# Nanobody design against a Sphingomonas diguanylate cyclase

The target was a diguanylate cyclase, or possibly one domain of it, from an unclassified Sphingomonas. The site was a mostly helical surface of mixed nonpolar and charged side chains.

Target sequence: MTIRQPRWAFHAVPSASASGLWECDLATEQLIWSDGVYDLFGLPRGVAIDRAATLAQYVPESRIAMECHRVAAIRDKTGFTVDAQIRVDGAVRWIRIAAHVECIDGAAVRLRGAKYDVTLERSLIAA

Starting nanobody (VHH): QVQLQESGGGLVQPGGSLRLSCAASGTISSFYLMGWYRQAPGKERELVASIDKYDFETYAESVEGRFTISRDNVKNTLYLQMNSLKPEDTAMYYCRDIRTDSWGQGTQVTVSS

Structure prediction before any mutation:
Amino acid sequence: MTIRQPRWAFHAVPSASASGLWECDLATEQLIWSDGVYDLFGLPRGVAIDRAATLAQYVPESRIAMECHRVAAIRDKTGFTVDAQIRVDGAVRWIRIAAHVECIDGAAVRLRGAKYDVTLERSLIAA
Amino acid sequence: QVQLQESGGGLVQPGGSLRLSCAASGTISSFYLMGWYRQAPGKERELVASIDKYDFETYAESVEGRFTISRDNVKNTLYLQMNSLKPEDTAMYYCRDIRTDSWGQGTQVTVSS
Repeated sequence: MTIRQPRWAFHAVPSASASGLWECDLATEQLIWSDGVYDLFGLPRGVAIDRAATLAQYVPESRIAMECHRVAAIRDKTGFTVDAQIRVDGAVRWIRIAAHVECIDGAAVRLRGAKYDVTLERSLIAA
Repeated sequence: QVQLQESGGGLVQPGGSLRLSCAASGTISSFYLMGWYRQAPGKERELVASIDKYDFETYAESVEGRFTISRDNVKNTLYLQMNSLKPEDTAMYYCRDIRTDSWGQGTQVTVSS
């Protein structure tokens, strides 16, 4: 069985070379990742993950920027896109995080979205 | 609705120290993601330090090593310890509950050379 990514995610980000799908339950902060997101974070596919541990991989400036976008999107029941740096095996990798808020009966219950490796894109911009 | 009240600002000489406090009241703040911001005359408001519910702290490069954010969940109070103050730190300082987008009224810090 293969989990396919939504078409809208790939067509909306023309610079993306790799992607994976993710969800976050807002009540528990439990994460569900497709294989591509495990690969982005350098984790063995299918291992149990928790949000606190994955946040520790973010470069501090990226963590706060992403958290600000995330909490605003949840509050406003919208979506966000942010580029962030994570540390994988001692090296820095740029990822693009895109998400929207899933609501049931007007209440925000889940984030759903995609993550992309944008390290090459960002390296072409750097001095 | 979370209500935030800053205190502890004032006039201080370069190299001095101040401790800002931000008391939270009203609807319970979980201190999920809290920040201290500052706005100097003629500048945009900027994030100075943040702390999340996992006690992860971030700092602006300009204050790292000199400022320390902390919280007391019993007193529902957020703190900013500011050491080795410089004239460039002169600003109105604001506490923010980032999750709810709630702001305090601010407290003035003036570092006079």

On the target, Ala52, Leu55, Pro60, Ile64, Cys68 and Val71 offered nonpolar surface, alongside the charged Arg63, Glu67, Arg70 and Arg75 and, from a strand, Glu29. All three of the binder's CDR loops met this site. Numbering is sequential along each chain and follows no antibody scheme.

Structures and outcomes alike were computed, with nothing measured in the lab. Each mutant was made from the working design, the best binder up to that point, and compared with it.

## CDR3 and CDR2 along the helices

The first change, R99F, replaced a CDR3 arginine that had a backbone hydrogen bond with the target's Arg75. The mutant came out behind in the prediction and was dropped. It could not be placed reliably, and because phenylalanine can offer the same backbone bond, the contacts did not explain the loss.

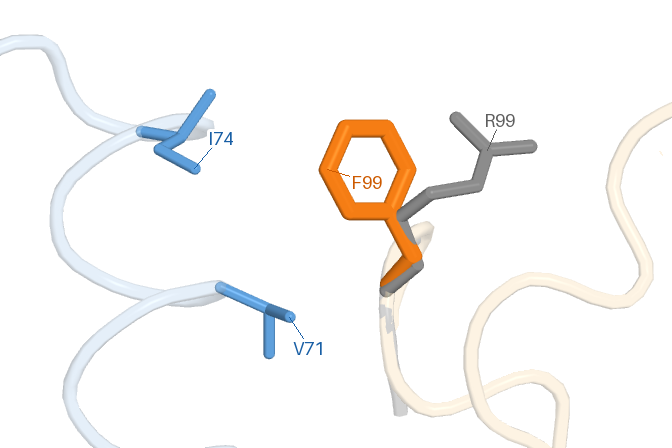
R99F beside target Val71 and Ile74, with the old side chain gray, the new one orange and target residues blue. In every panel, a dashed line is a polar contact in that particular model; the text counts only contacts that most of the models share.

In CDR2, Y54R replaced a tyrosine that hydrogen-bonded to the target's Glu29 and lay against Ala52 and Leu55. This was predicted to destabilize the complex, so the tyrosine stayed. No dependable pose emerged. Arginine could in principle pair with the glutamate, but it probably suited the nonpolar neighbors less well than a ring did.

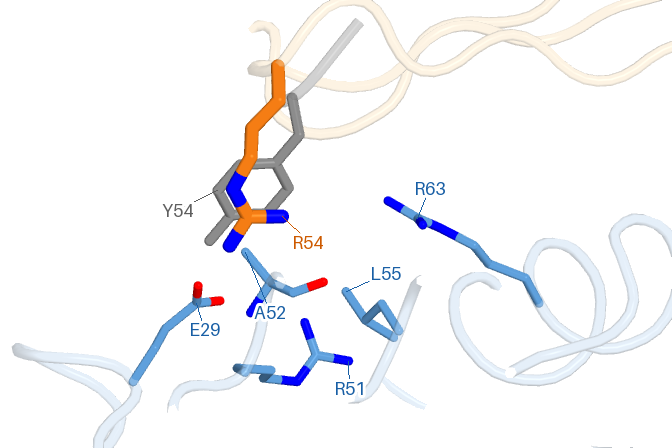
Y54R laid onto the earlier pose, near target Glu29, Ala52 and Leu55.

T58Y and I98F came together. Thr58 in CDR2 had touched the target's Pro60 and Ile64, while Ile98 in CDR3 had rested on the target's Cys68, with a backbone hydrogen bond to Arg75. The mutant was predicted to bind far more tightly and became the working design.

Tyr58 now lay against target Glu61 and Ile64, and Phe98 kept the isoleucine's contacts. The binder's Phe56 left target Pro60 for Ala52, Leu55 and Ala56. Meanwhile, binder Asp52 lost its salt bridge to target Arg63, and binder Arg99 its backbone bond. The larger rings may have seated the loops better on the helices, though neither change could be credited alone.

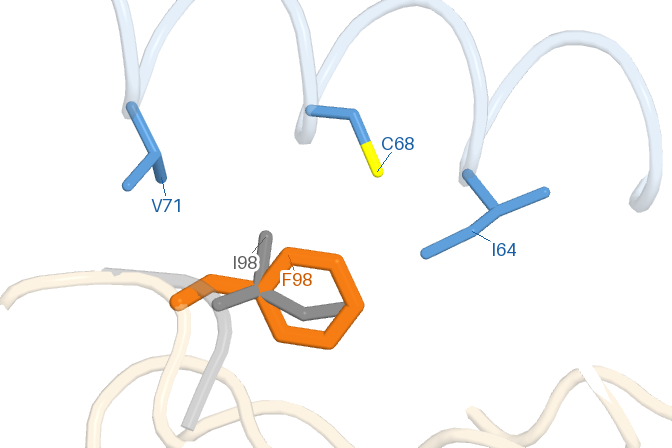
I98F with target Ile64, Cys68 and Val71.

## CDR1 and its neighboring loops

L33P altered a CDR1 leucine lying against the target's Ile64 and Glu67, and the accompanying T100S altered a CDR3 threonine that only grazed the target's Arg75. Together they were expected to reduce affinity sharply, and neither was kept. The binding pose was uncertain. Proline may have distorted CDR1 while removing the leucine's packing, although the serine could have contributed.

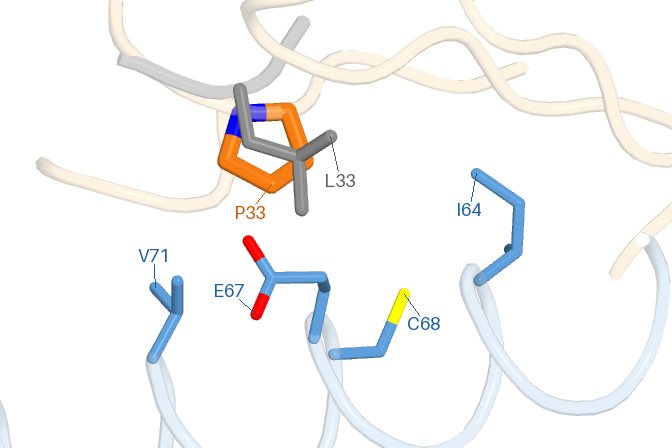
L33P with target Ile64, Glu67, Cys68 and Val71.

Next, Y32D was paired with Y58I. Tyr32 in CDR1 had hydrogen-bonded to the target's Glu29, Arg51 and Arg70 and touched Val71, while Tyr58 had covered the target's Glu61 and Ile64. This mutant came out far behind in the prediction and was set aside, with no trustworthy pose. Both rings were gone, and the short aspartate may also have been repelled by target Glu29.

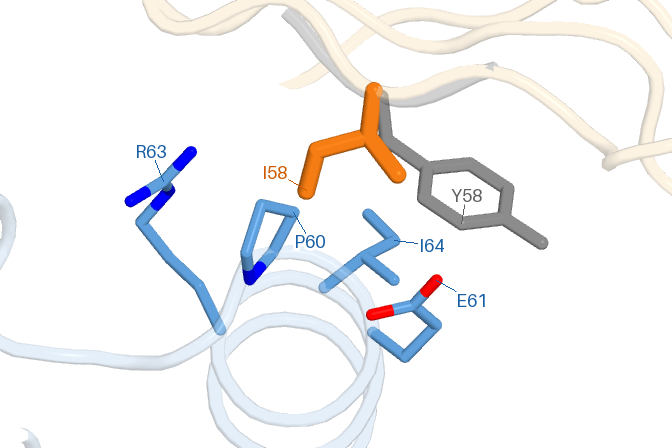
Y58I laid onto the earlier pose, near target Pro60, Glu61, Arg63 and Ile64.

S29F changed a CDR1 serine with no consistent target contact, and F98Y added a hydroxyl to the residue that met the target's Cys68 and Arg75. The pair was predicted to stabilize the complex, and both entered the working design. Tyr98 kept the packing and the backbone bond and also reached target Val71, whereas the binder's Phe29 found no steady partner. This comparison alone could not show which change had helped.

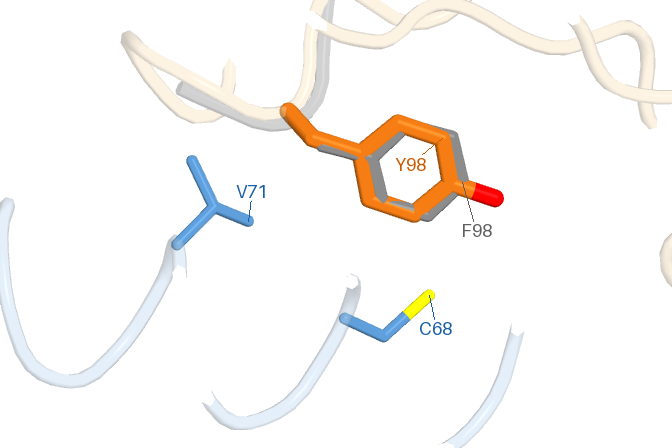
F98Y beside target Cys68 and Val71, with the old binder laid onto the new pose.

L33V and F56L each made a nonpolar side chain smaller. Leu33 had contacted the target's Ile64, Glu67 and Cys68, and Phe56 the target's Ala52, Leu55, Ala56 and Arg63. Predicted to bind much more weakly, the mutant was discarded. Its placement was unresolved, but the smaller side chains plausibly left gaps against both patches.

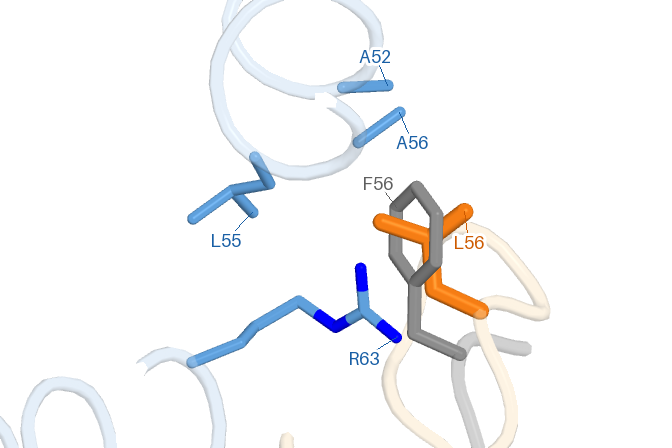
F56L with target Ala52, Leu55, Ala56 and Arg63.

## From the target's Glu29 to its Arg75

Y58P removed the ring lying on the target's Glu61 and Ile64, and with it R99F replaced an arginine that now only brushed the target's Val71 and Arg75. The combination was predicted to destabilize the complex severely and was not adopted. No clear pose formed. R99F had already fallen behind in the starting design, and proline may have added backbone strain to the loss of the ring.

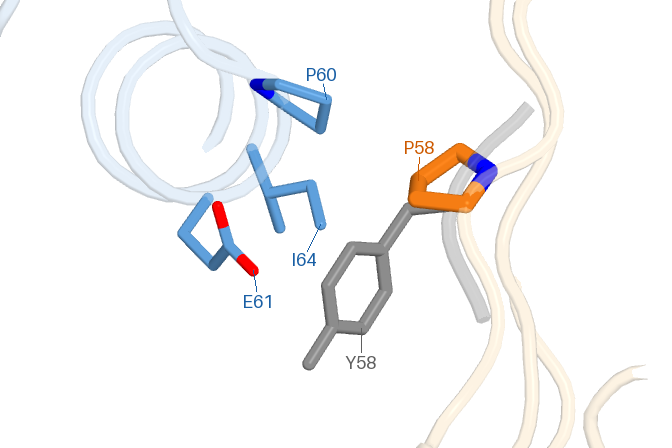
Y58P with target Pro60, Glu61 and Ile64.

S50A and Y54H both fell in CDR2. Ser50 had touched the target's Ile64, while Tyr54 had hydrogen-bonded to the target's Glu29 and covered Ala52 and Leu55. In the prediction this mutant came out far behind, leaving the working design as it was.

His54 kept the tyrosine's partners, but Ala50 scarcely reached Ile64. The binder's Tyr32 traded its hydrogen bond with target Glu29 for one with Glu67, and the binder's Leu33 came off target Ile64. The cost may therefore have come from a shift in how CDR1 sat, traceable to neither change alone.

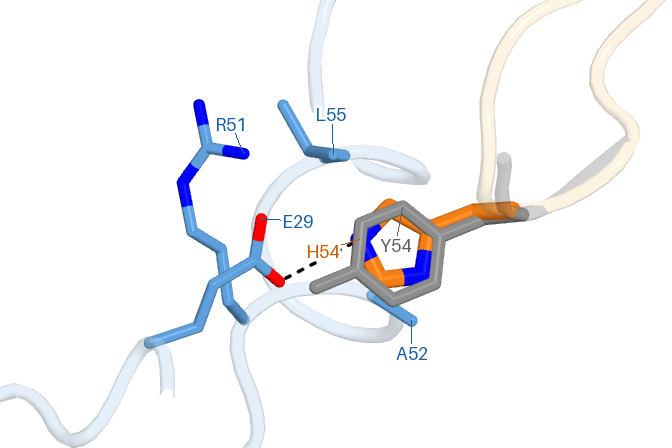
Y54H with target Glu29, Arg51, Ala52 and Leu55.

K53L replaced a CDR2 lysine that formed a salt bridge with the target's Glu29. Its companion, Y98P, replaced the tyrosine that lay on the target's Cys68 and Val71 and had a backbone bond to Arg75. The changes were expected to reduce affinity greatly and were dropped. Without a reliable pose the cause stayed open: the lost charge pair, the lost ring or a constrained CDR3 could each have mattered.

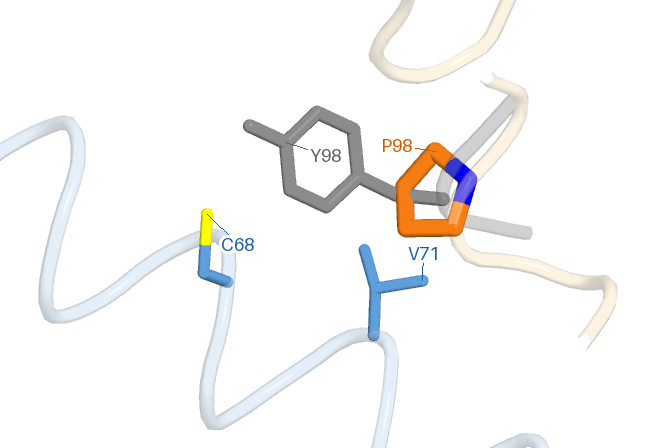
Y98P with target Cys68 and Val71.

The single change D101Y replaced a CDR3 aspartate resting against the target's Arg75. This mutant was predicted to bind far more weakly, so the aspartate remained. The new contacts could not be established. A small acidic residue probably complemented the arginine's positive charge better than a bulky neutral ring.

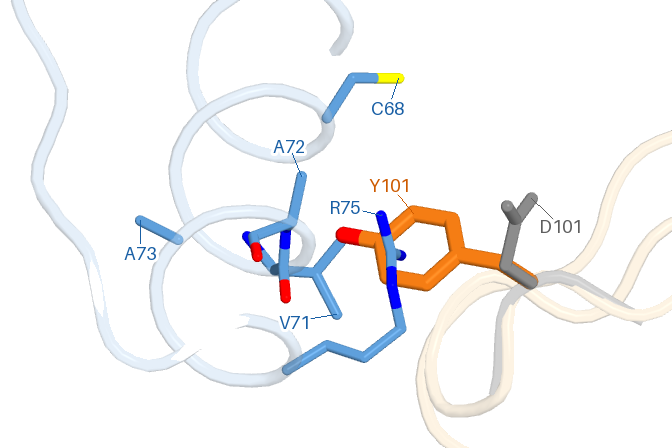
D101Y laid onto the earlier pose, near target Cys68, Val71 and Arg75.

## The patches around the target's Ile64 and Leu55

L33I exchanged the leucine on the target's Ile64, Glu67 and Cys68 for its isomer. It came out far behind in the prediction and was rejected. Ile33 reached only Ile64, the binder's Tyr32 lost its hydrogen bond to target Glu29, and the binder's Phe56 left target Ala52. Since size was unchanged, shape was the likely cause: isoleucine branches closer to the backbone and may have nudged the whole contact surface.

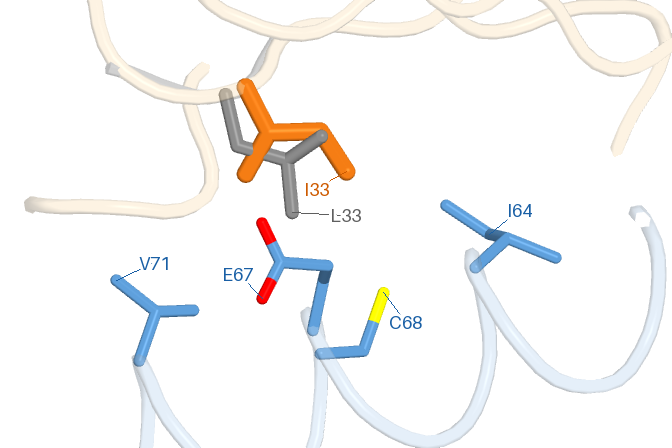
L33I with target Ile64, Glu67, Cys68 and Val71.

F56Y added a hydroxyl to the ring that sat against the target's Ala52, Leu55, Ala56 and Arg63. The change was predicted to destabilize the complex strongly and was not kept. Tyr56 retained only Arg63. The binder's Asp52 regained its salt bridge to that arginine, but binder Tyr32 again switched its hydrogen bond from target Glu29 to Glu67. Burying a hydroxyl among alanines and leucine is costly, which likely pushed the ring off the patch.

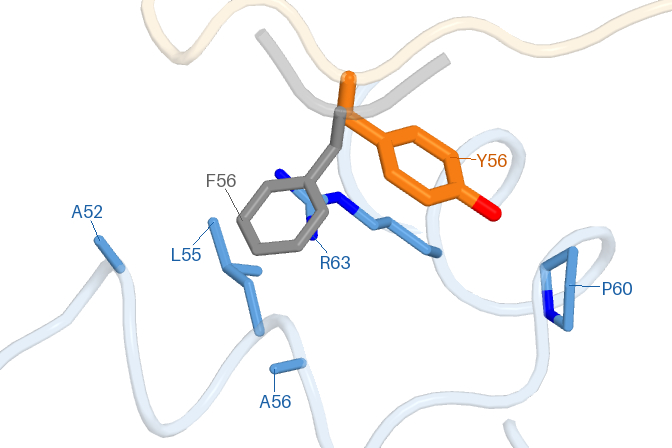
F56Y with target Ala52, Leu55, Ala56, Pro60 and Arg63.

In CDR1, Y32F took the hydroxyl from a tyrosine hydrogen-bonded to the target's Glu29 and Arg70, while L33Q put an amide where leucine had met the target's Ile64, Glu67 and Cys68. A large reduction in affinity was expected, and the working design stood. The mutant had no well-defined pose. Plausibly each position had lost the chemistry its partners needed, polar at 32 and nonpolar at 33.

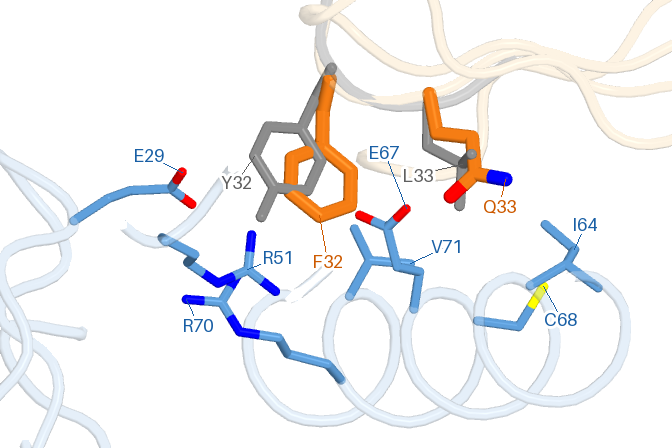
Y32F and L33Q laid onto the earlier pose, near target Glu29, Ile64, Glu67, Cys68 and Arg70.

F56I put a branched aliphatic side chain in place of the ring on the target's Ala52, Leu55, Ala56 and Arg63. The mutant was predicted to bind more weakly and was passed over, though the loss was smaller than with tyrosine. Ile56 held Leu55 and Arg63 but missed the alanines, and the binder's Glu57 gained a backbone hydrogen bond with target Arg63. Isoleucine apparently suited the nonpolar patch but lacked the ring's reach.

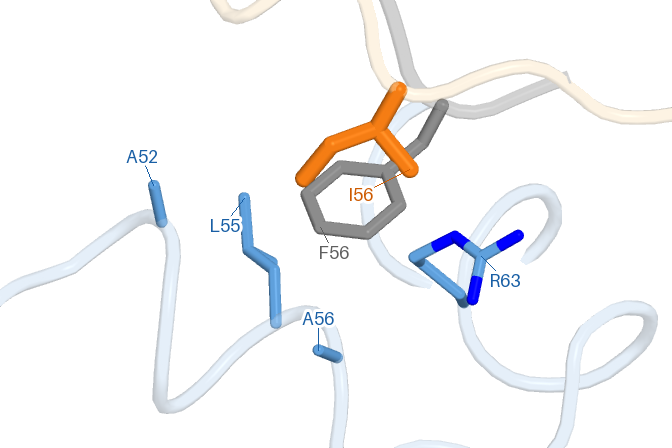
F56I with target Ala52, Leu55, Ala56 and Arg63.

## The helical face from the target's Glu61 to its Arg75

S50M enlarged the serine beside the target's Ile64, and D101E lengthened the acid beside the target's Arg75. The pair came out far behind in the prediction and was discarded. Met50 still touched Ile64, and Glu101 gained a salt bridge with Arg75. However, binder Tyr32 lost its hydrogen bond to target Glu29, and binder Phe56 its contact with target Ala52. One or both longer side chains may have displaced the binder enough to outweigh the new charge pair.

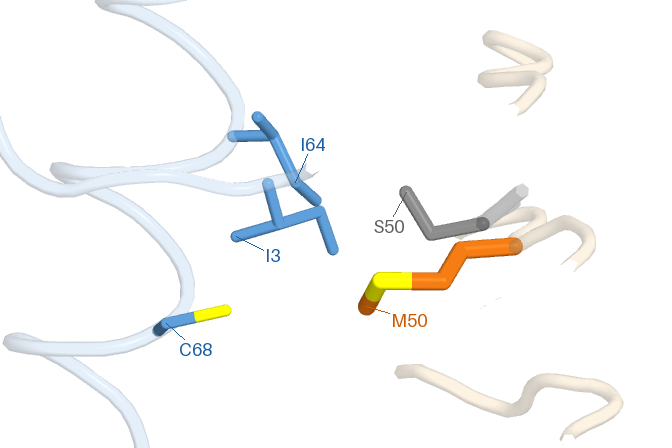
S50M with target Ile3, Ile64 and Cys68.

Y98F removed the hydroxyl from the tyrosine that covered the target's Cys68 and Val71 and had a backbone bond to Arg75. This was expected to enhance affinity, and the mutant became the working design. Phe98 kept Cys68 and the backbone bond but gave up Val71, and binder Leu33 lost target Cys68, so the contacts did not explain the gain.

The design now differed from the earlier T58Y and I98F mutant only by S29F. That suggested S29F had supplied the benefit when paired with F98Y, perhaps by influencing the shape of CDR1.

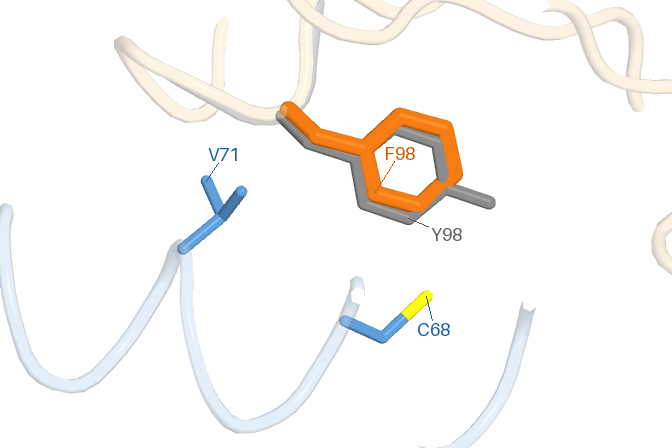
Y98F with target Cys68 and Val71.

Y58M replaced the ring on the target's Glu61 and Ile64, while R99L replaced the arginine in glancing contact with the target's Val71 and Arg75. These changes were predicted to destabilize the complex greatly, and neither was carried forward. The pose was too uncertain to interpret. Flexible methionine may have been a poor substitute for a flat ring, but its effect could not be separated from that of R99L.

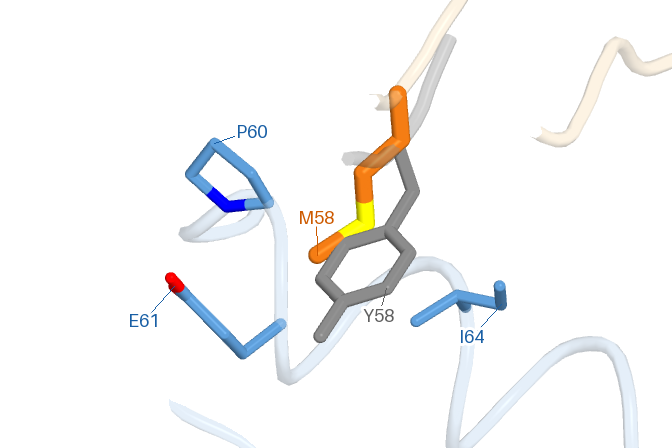
Y58M with target Pro60, Glu61 and Ile64.

## The interface as a whole

The best design overall carried S29F, T58Y and I98F. It had a confidently modelled interface and was predicted to bind far more tightly than the starting nanobody.

Final sequence: QVQLQESGGGLVQPGGSLRLSCAASGTIFSFYLMGWYRQAPGKERELVASIDKYDFEYYAESVEGRFTISRDNVKNTLYLQMNSLKPEDTAMYYCRDFRTDSWGQGTQVTVSS

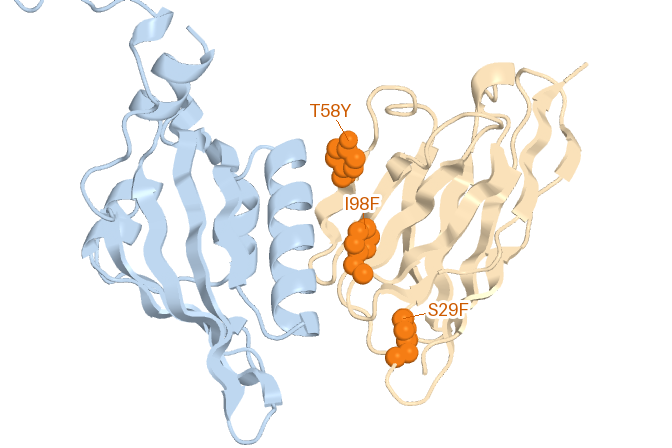
The whole final complex, with the target pale blue, the binder pale orange and the side chains that differ from the start as orange spheres.

The predictions favored a binder that laid aromatic rings along this target's helices. In CDR2, that meant tyrosine at 54 for target Glu29, Ala52 and Leu55, phenylalanine at 56 for the alanine and leucine patch, and tyrosine at 58 over target Glu61 and Ile64. In CDR3, phenylalanine was preferred to tyrosine at 98, against target Cys68, and aspartate suited 101, beside target Arg75. In CDR1, the favored residues were a hydrogen-bonding tyrosine at 32 for target Glu29, Arg51 and Arg70, and leucine specifically at 33 against target Ile64 and Glu67. The binder's Phe29 and Arg99 also appeared useful, for reasons the contacts did not reveal.

The predictions disfavored a hydroxyl or a smaller side chain at 56, branching near the backbone at 33, arginine at 54 and tyrosine at 101. Mutants with proline at a contact position or a replacement for Ser50 also fell far behind, although each carried a second change. New salt bridges did not rescue mutants that lost nonpolar packing along with the hydrogen bond from binder Tyr32 to target Glu29.